Mutating a helical minibinder against a Streptomyces DUF397 protein

Our target was a DUF397 domain-containing protein from Streptomyces, or possibly one domain of it. The site was a mostly helical surface with a loop running through part of it.

Target sequence: MSKPGKARYRLSAVKASYEEAVGGSEVEVETDDGKVYTFPHPLFTDDDTAKAIDAAEGDGAKARVLLGDQWDAFVKSGGDANGLMLVYVAARSEMQDTLGKHRPTKR

Starting binder, 77 residues: DSEEDEELVELLYPFILNFLRDLEAEASPEHRDVFRDMRDDLRDIMTTKEPTFRQLRSIFKSIMREVDEIEEEEEAS

A model of the two together, with the target as the first chain:
Amino acid sequence: MSKPGKARYRLSAVKASYEEAVGGSEVEVETDDGKVYTFPHPLFTDDDTAKAIDAAEGDGAKARVLLGDQWDAFVKSGGDANGLMLVYVAARSEMQDTLGKHRPTKR
Amino acid sequence: DSEEDEELVELLYPFILNFLRDLEAEASPEHRDVFRDMRDDLRDIMTTKEPTFRQLRSIFKSIMREVDEIEEEEEAS
């Protein structure tokens, strides 16, 4: 007898709750022309991407790694590397603040 | 920046522990042991190895993958 789908929905709900607690699995950046570009939230970045960001020299190279194929369109929309990296730093800072607020009251 | 990473590790650890506890509570009996074992492993790592943020992130993502794999198994059967 197959397992009821009820357990699956509950695990997904727990997963979604923890994704929401840190602001979602992706960070969205909207340019002035109304277009939206995304990169993985720092908690959800895969190890290869994280290594590539660390190895990249300067905001330009780092931002290109974060946006990948989106980079050319992002620049065409008026986006720039420094602005993107400020959003990335802000996402990391907000994560730290959020985790501090959700700290258990007991150790 | 190692001081910021240490503070982030201290904040992320209880977050991941709570995630595993909630998953164990919601899992079917056949999957509870997986999440309990992951929680025990995480505790051991924190006490013996001084993990980095990257290592905790990797653990967090493996938990996410386990949930996805359980869902895929149920969908395929």
């Amino acid at each position: 007898m197959s397992k009821p789908g009820k357990a699956r929905y509950r695990l997904s709900a727990v997963k979604a709750s923890y994704e929401e607690a840190v602001g979602g699995s992706e960070v969205e950046v909207e340019t002035d022309d109304g277009k939206v570009y995304t990169f993985p939230h720092p908690l959800f970045t895969d190890d290869d991407t994280a290594k590539a960001i660390d190895a990249a020299e300067g905001d330009g190279a780092k931002a290109r790694v974060l946006l990948g194929d989106q980079w050319d369109a992002f620049v065409k929309s008026g986006g720039d590397a420094n602005g993107l990296m400020l959003v990335y730093v802000a996402a990391r800072s907000e994560m730290q603040d959020t985790l501090g607020k959700h700290r258990p009251t007991k150790r | 920046d190692s001081e910021e990473d240490e503070e982030l590790v201290e904040l992320l650890y209880p977050f991941i522990l709570n995630f595993l506890r909630d998953l164990e509570a919601e899992a079917s009996p056949e999957h509870r042991d997986v999440f309990r074992d992951m929680r025990d492993d995480l505790r051991d790592i924190m006490t013996t190895k001084e993990p980095t943020f990257r290592q905790l992130r990797s653990i967090f993502k493996s938990i996410m993958r386990e949930v996805d794999e359980i869902e895929e198994e149920e969908e395929a059967s």

The site took in target residues R10 to V22, the loop from P42 to D46, a helical stretch out to D54, and the helix from R92 to G100. The binder met it with its first and third helices. Every structure here was computed, and every outcome came from assessing those models rather than from measurement. Each mutant was compared with the parent, meaning the best design up to that point.

1. We began in the binder's third helix with R57->W, which underperformed badly in silico. The arginine had hydrogen-bonded to the backbone of target P42 and T45, formed a salt bridge with D47, and leaned on L43 and T45. Tryptophan traded all that for contact with target V22 and F44, and the distant bridge from binder D5 to target R92 also disappeared. The bulky ring probably disturbed how the binder sat.

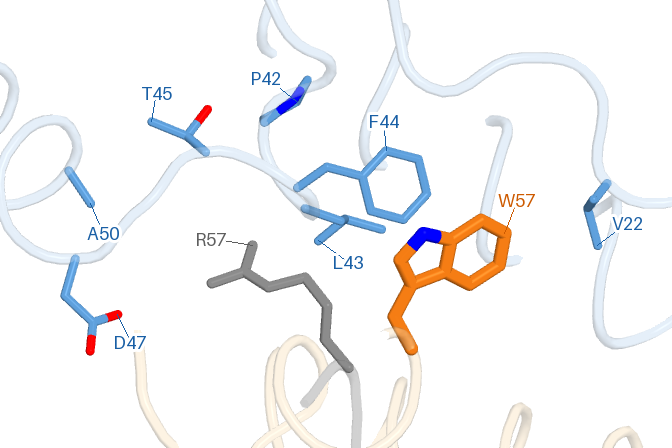
R57->W beside target V22, the P42 to T45 loop and D47, with the old side chain gray, the new one orange and target residues blue. Throughout, dashed lines are the polar contacts of just the one model drawn; the text counts only contacts that most of the models share.

2. E26->A, in the first helix, was predicted to be neutral. Glutamate had touched target R10 and V14 and made a salt bridge with R10, whereas alanine only rested against R10. Binder R54 also lost its bridge to target D54. Apparently neither charge pair contributed much.

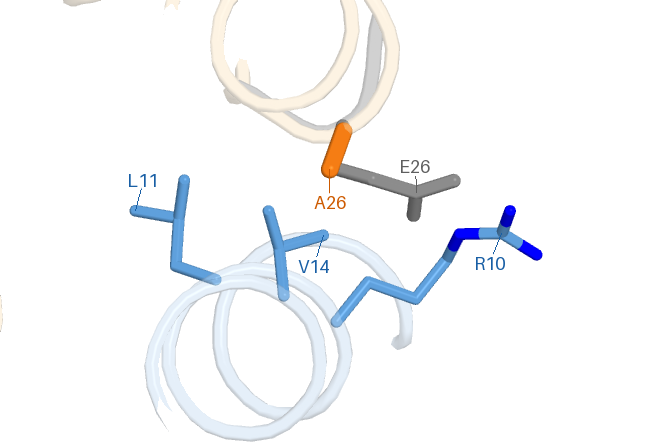
E26->A with target R10, L11 and V14.

3. Predicted binding was much weaker with F19->W, also in the first helix. Phenylalanine had lain against target V14, K15 and Y18. Tryptophan no longer reached V14, and neighboring binder N18 lost its packing with target Y18. The larger ring may have been too much for this space.

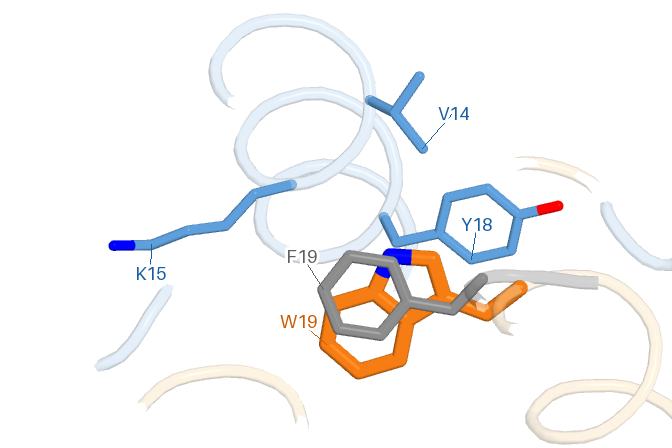
F19->W with target V14, K15 and Y18.

4. Back in the third helix, R57->V was predicted to be deleterious, though less so than tryptophan. Valine kept contact with target L43 but could offer neither the arginine's hydrogen bonds to the loop nor its bridge to D47. A purely nonpolar side chain seemed a poor partner for these backbone groups.

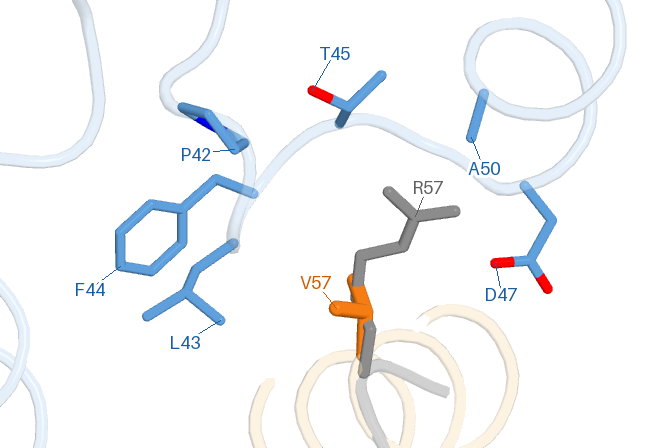
R57->V with target P42 to T45 and D47.

5. L42->A, in the second helix, was predicted to be harmless. Neither residue made steady contact with the target. Binder F53 picked up target L43, and binder E74 picked up target R8, but these additions brought no clear benefit.

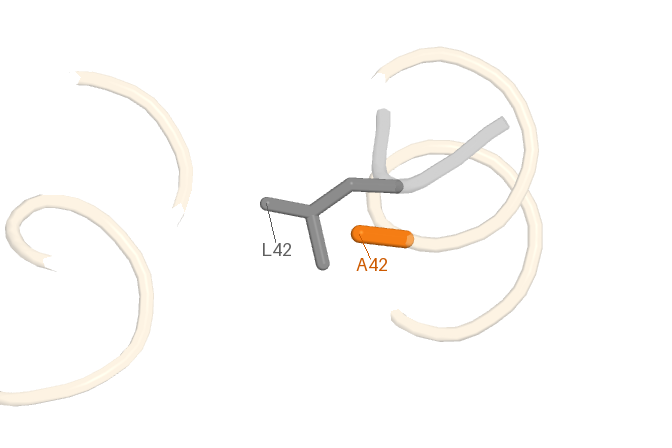
L42->A, with no target residue near enough to draw.

6. R54->Q, in the third helix, performed about like the parent in silico. The salt bridge to target D54 was gone, and glutamine only grazed target D47 and D54. Charge pairs exposed to water often yield little net gain, which may have been the case here.

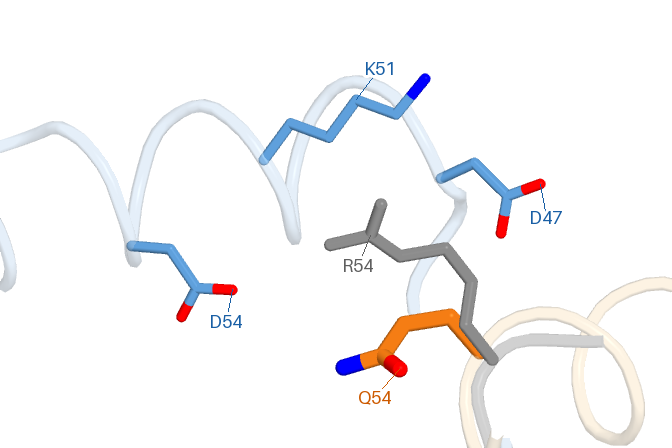
R54->Q with target D47, K51 and D54.

7. With E26->S, in the first helix, predicted binding was essentially unchanged. Like alanine, serine stayed against target R10 while giving up the salt bridge and the contact with V14. This position appeared to need neither length nor charge.

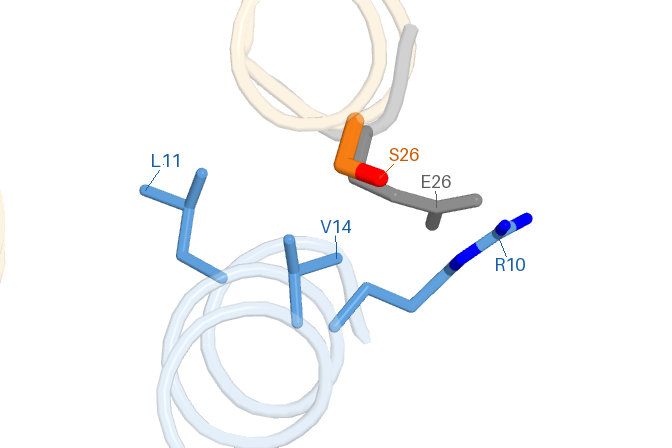
E26->S with target R10, L11 and V14.

8. Near the start of the first helix, E4->W was predicted to be neutral. Glutamate had only brushed target R92 and Q96, while tryptophan settled against R92. Aromatic rings can pair well with arginine, but this contact at the rim brought no evident advantage.

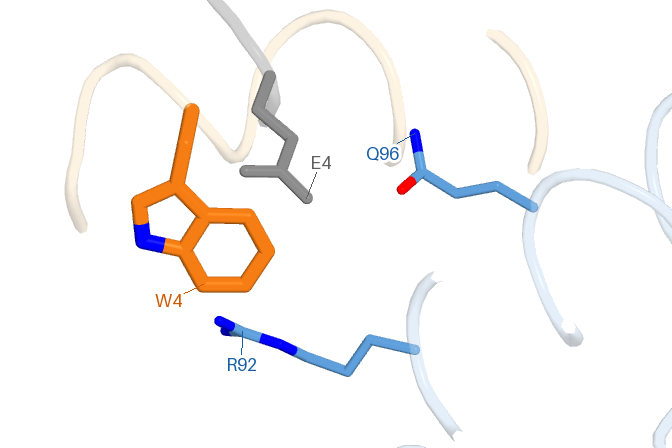
E4->W with target R92 and Q96.

9. At the far end of the third helix, E74->Y made no real difference in silico. Fleeting contacts with target A7 and R8 gave way to packing against target Y9. Once again, an aromatic added at the edge found a partner without improving the design.

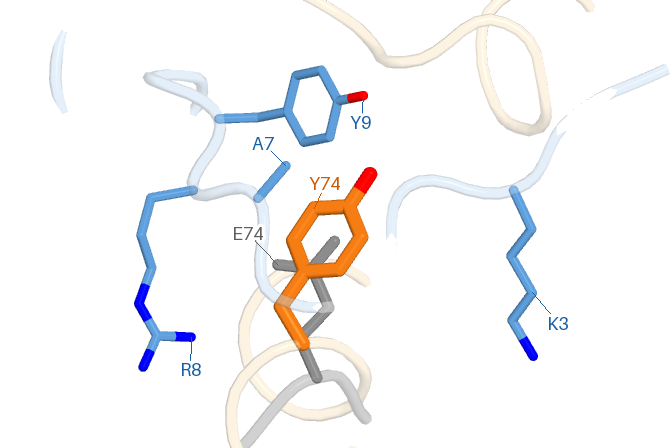
E74->Y with target A7, R8 and Y9.

10. Reversing the charge there, E74->K, was also predicted to be harmless. Lysine lay alongside target R8, while binder E71 lost its contact with R8 and binder D5 lost its bridge to target R92. With acidic, aromatic and basic residues faring alike, position 74 looked permissive.

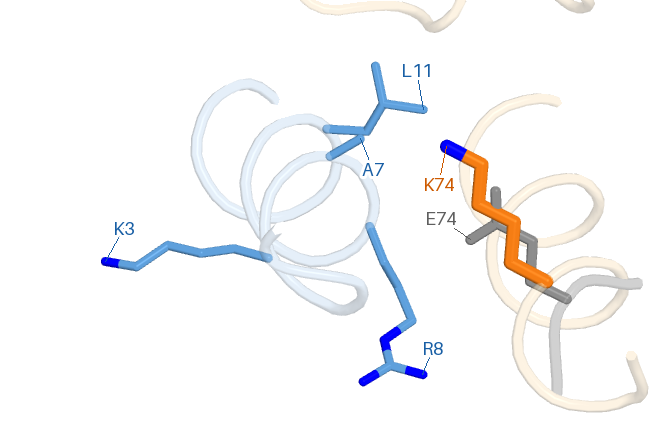
E74->K with target A7, R8 and L11.

11. F19->M, in the first helix, left predicted binding about where it was. Methionine kept target Y18 but not V14 or K15, and binder M64 came away from target E19 and F44. Set beside the tryptophan mutant, this suggested that extra bulk at position 19 mattered more than a few lost contacts.

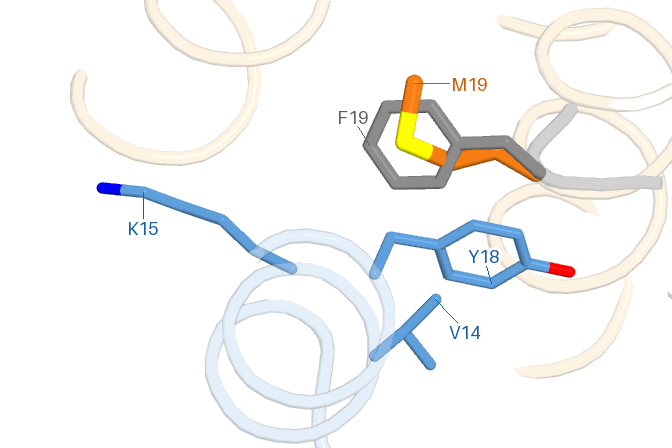
F19->M with target V14, K15 and Y18.

12. M46->Q, in the second helix, outperformed the parent in silico. Neither side chain had steady contact with the target. Elsewhere, binder F53 gained target L43, binder R57 lost its hydrogen bond to target P42, and binder E71 left target R8. These contacts did not explain the gain, although the polar side chain may have subtly changed the binder's own packing. This mutant became the parent.

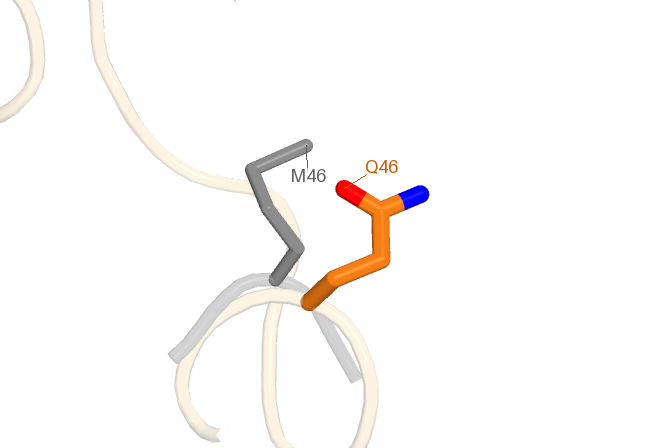
M46->Q, with no target residue near enough to draw.

13. On that background, R57->S in the third helix was predicted to be neutral. Arginine's hydrogen bond to target T45 and bridge to D47 were replaced by a serine hydrogen bond to the backbone of L43, while binder K61 took over the bridge to D47. Tryptophan and valine, tested on the earlier parent, had made no such bond. Hydrogen bonding to the loop may therefore have mattered more than arginine itself, though the help from K61 could also have counted.

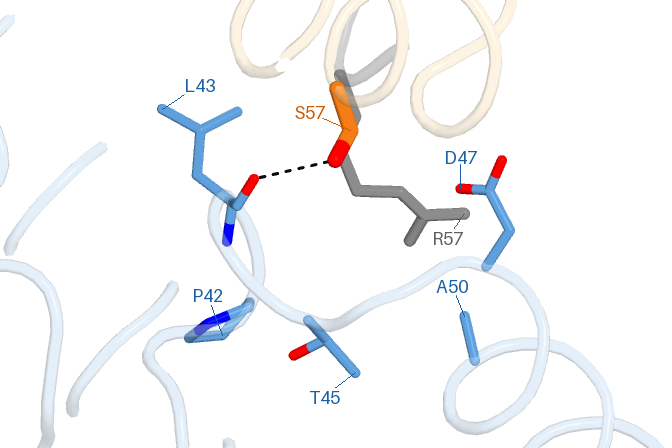
R57->S with target P42, L43, T45 and D47.

14. L8->W, in the first helix, was predicted to be strongly deleterious. Tryptophan touched target M95 and Q96 just as leucine had, but adjacent binder E7 lost its hydrogen bond to Q96. The large ring plausibly kept the two helices from fitting closely.

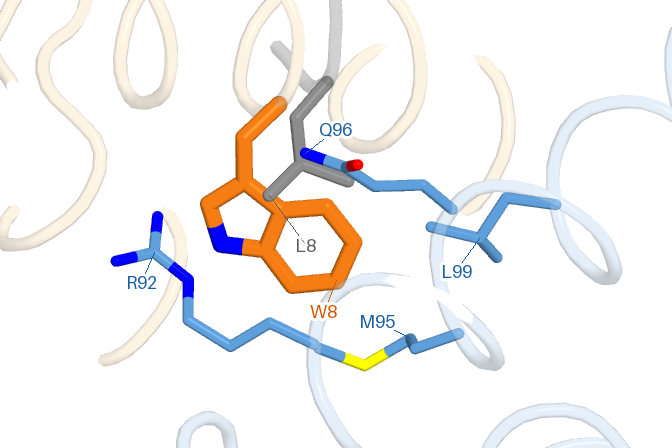
L8->W with target R92, M95, Q96 and L99.

15. The smaller aromatic, L8->F, underperformed in silico too, by a lesser margin. It likewise kept target M95 and Q96 and cost binder E7 its hydrogen bond. The penalty grew with ring size, suggesting that leucine already filled the available room.

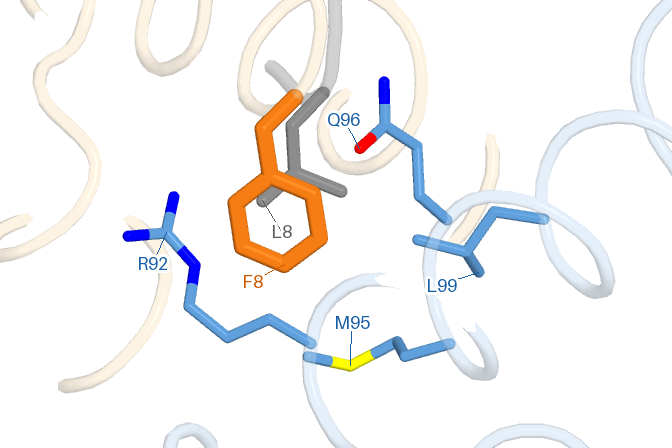
L8->F with target R92, M95, Q96 and L99.

16. K61->L, in the third helix, was predicted to be beneficial. Lysine had rested on target F44 and hydrogen-bonded to its backbone. Leucine gave up that bond but lay against both F44 and D46, and binder F53 gained contact with target R92. A nonpolar, helix-favoring residue probably suited the F44 ring well enough to outweigh the lost bond. This mutation was carried forward alongside M46->Q.

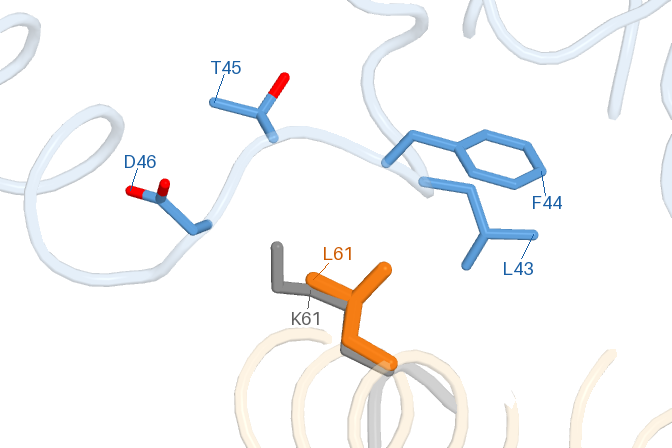
K61->L with target L43, F44, T45 and D46.

17. Predicted binding was weaker with F53->V, in the third helix. Phenylalanine had spanned target L43, R92 and M95, linking the loop to a helix, whereas valine made no lasting contact. Binder E7 also lost its hydrogen bond to target Q96, and binder L8 parted from target R92. Valine was probably too short to fill this junction.

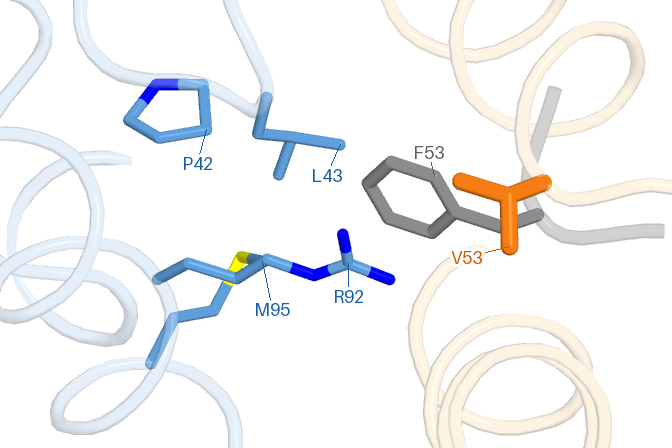
F53->V with target P42, L43, R92 and M95.

18. L23->F, in the first helix, was predicted to be very harmful. Phenylalanine kept leucine's contacts with target L11 and V14 and added K15. Further along the helix, however, binder F15 lost target A21, binder N18 lost its packing with target Y18, and binder L8 lost target R92. Despite new contacts elsewhere, the ring seemed to have nudged the whole helix out of place.

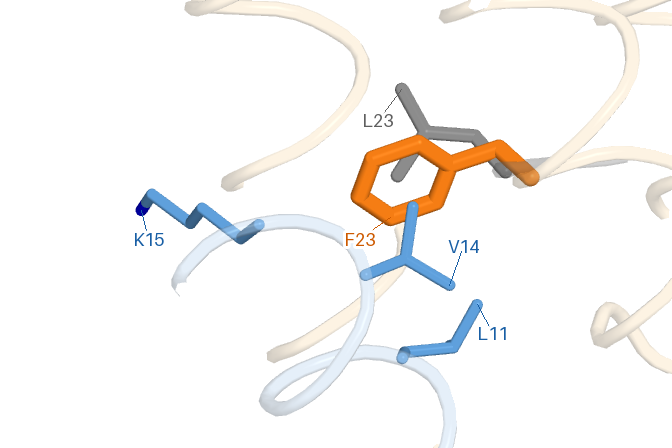
L23->F with target L11, V14 and K15.

The best design was therefore M46->Q/K61->L. It outperformed the starting binder by a wide margin in silico, and its interface was modelled with confidence.

Final sequence: DSEEDEELVELLYPFILNFLRDLEAEASPEHRDVFRDMRDDLRDIQTTKEPTFRQLRSIFLSIMREVDEIEEEEEAS

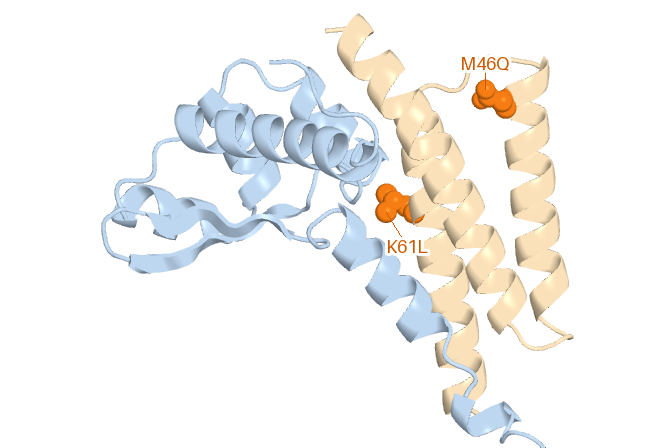
The final complex, with the target pale blue, the binder pale orange and the side chains of M46->Q and K61->L as orange spheres.

So what did this target want? The predictions favored a closely fitted nonpolar face. On the first helix, that meant leucine at binder position 8 against target M95 and Q96, phenylalanine or methionine at 19 against target Y18, and leucine at 23 against target L11 and V14. On the third helix, they favored phenylalanine at 53, reaching target L43 and M95, leucine at 61 beside target F44, and a side chain at 57 able to hydrogen-bond to the loop backbone, either arginine or serine. Away from the interface, glutamine was preferred to methionine at 46, for reasons that remained unclear.

Binder L11, L12, F15, F60, M64 and V67 completed the nonpolar face, with D22 bonded to target Y18 and D68 to target K15, but none of these was mutated. Binder positions 4, 26, 42, 54 and 74 tolerated the changes tried, without gain. The predictions argued against enlarging 8, 19 or 23 with bigger aromatic rings, shrinking 53 to valine, or placing tryptophan or valine at 57.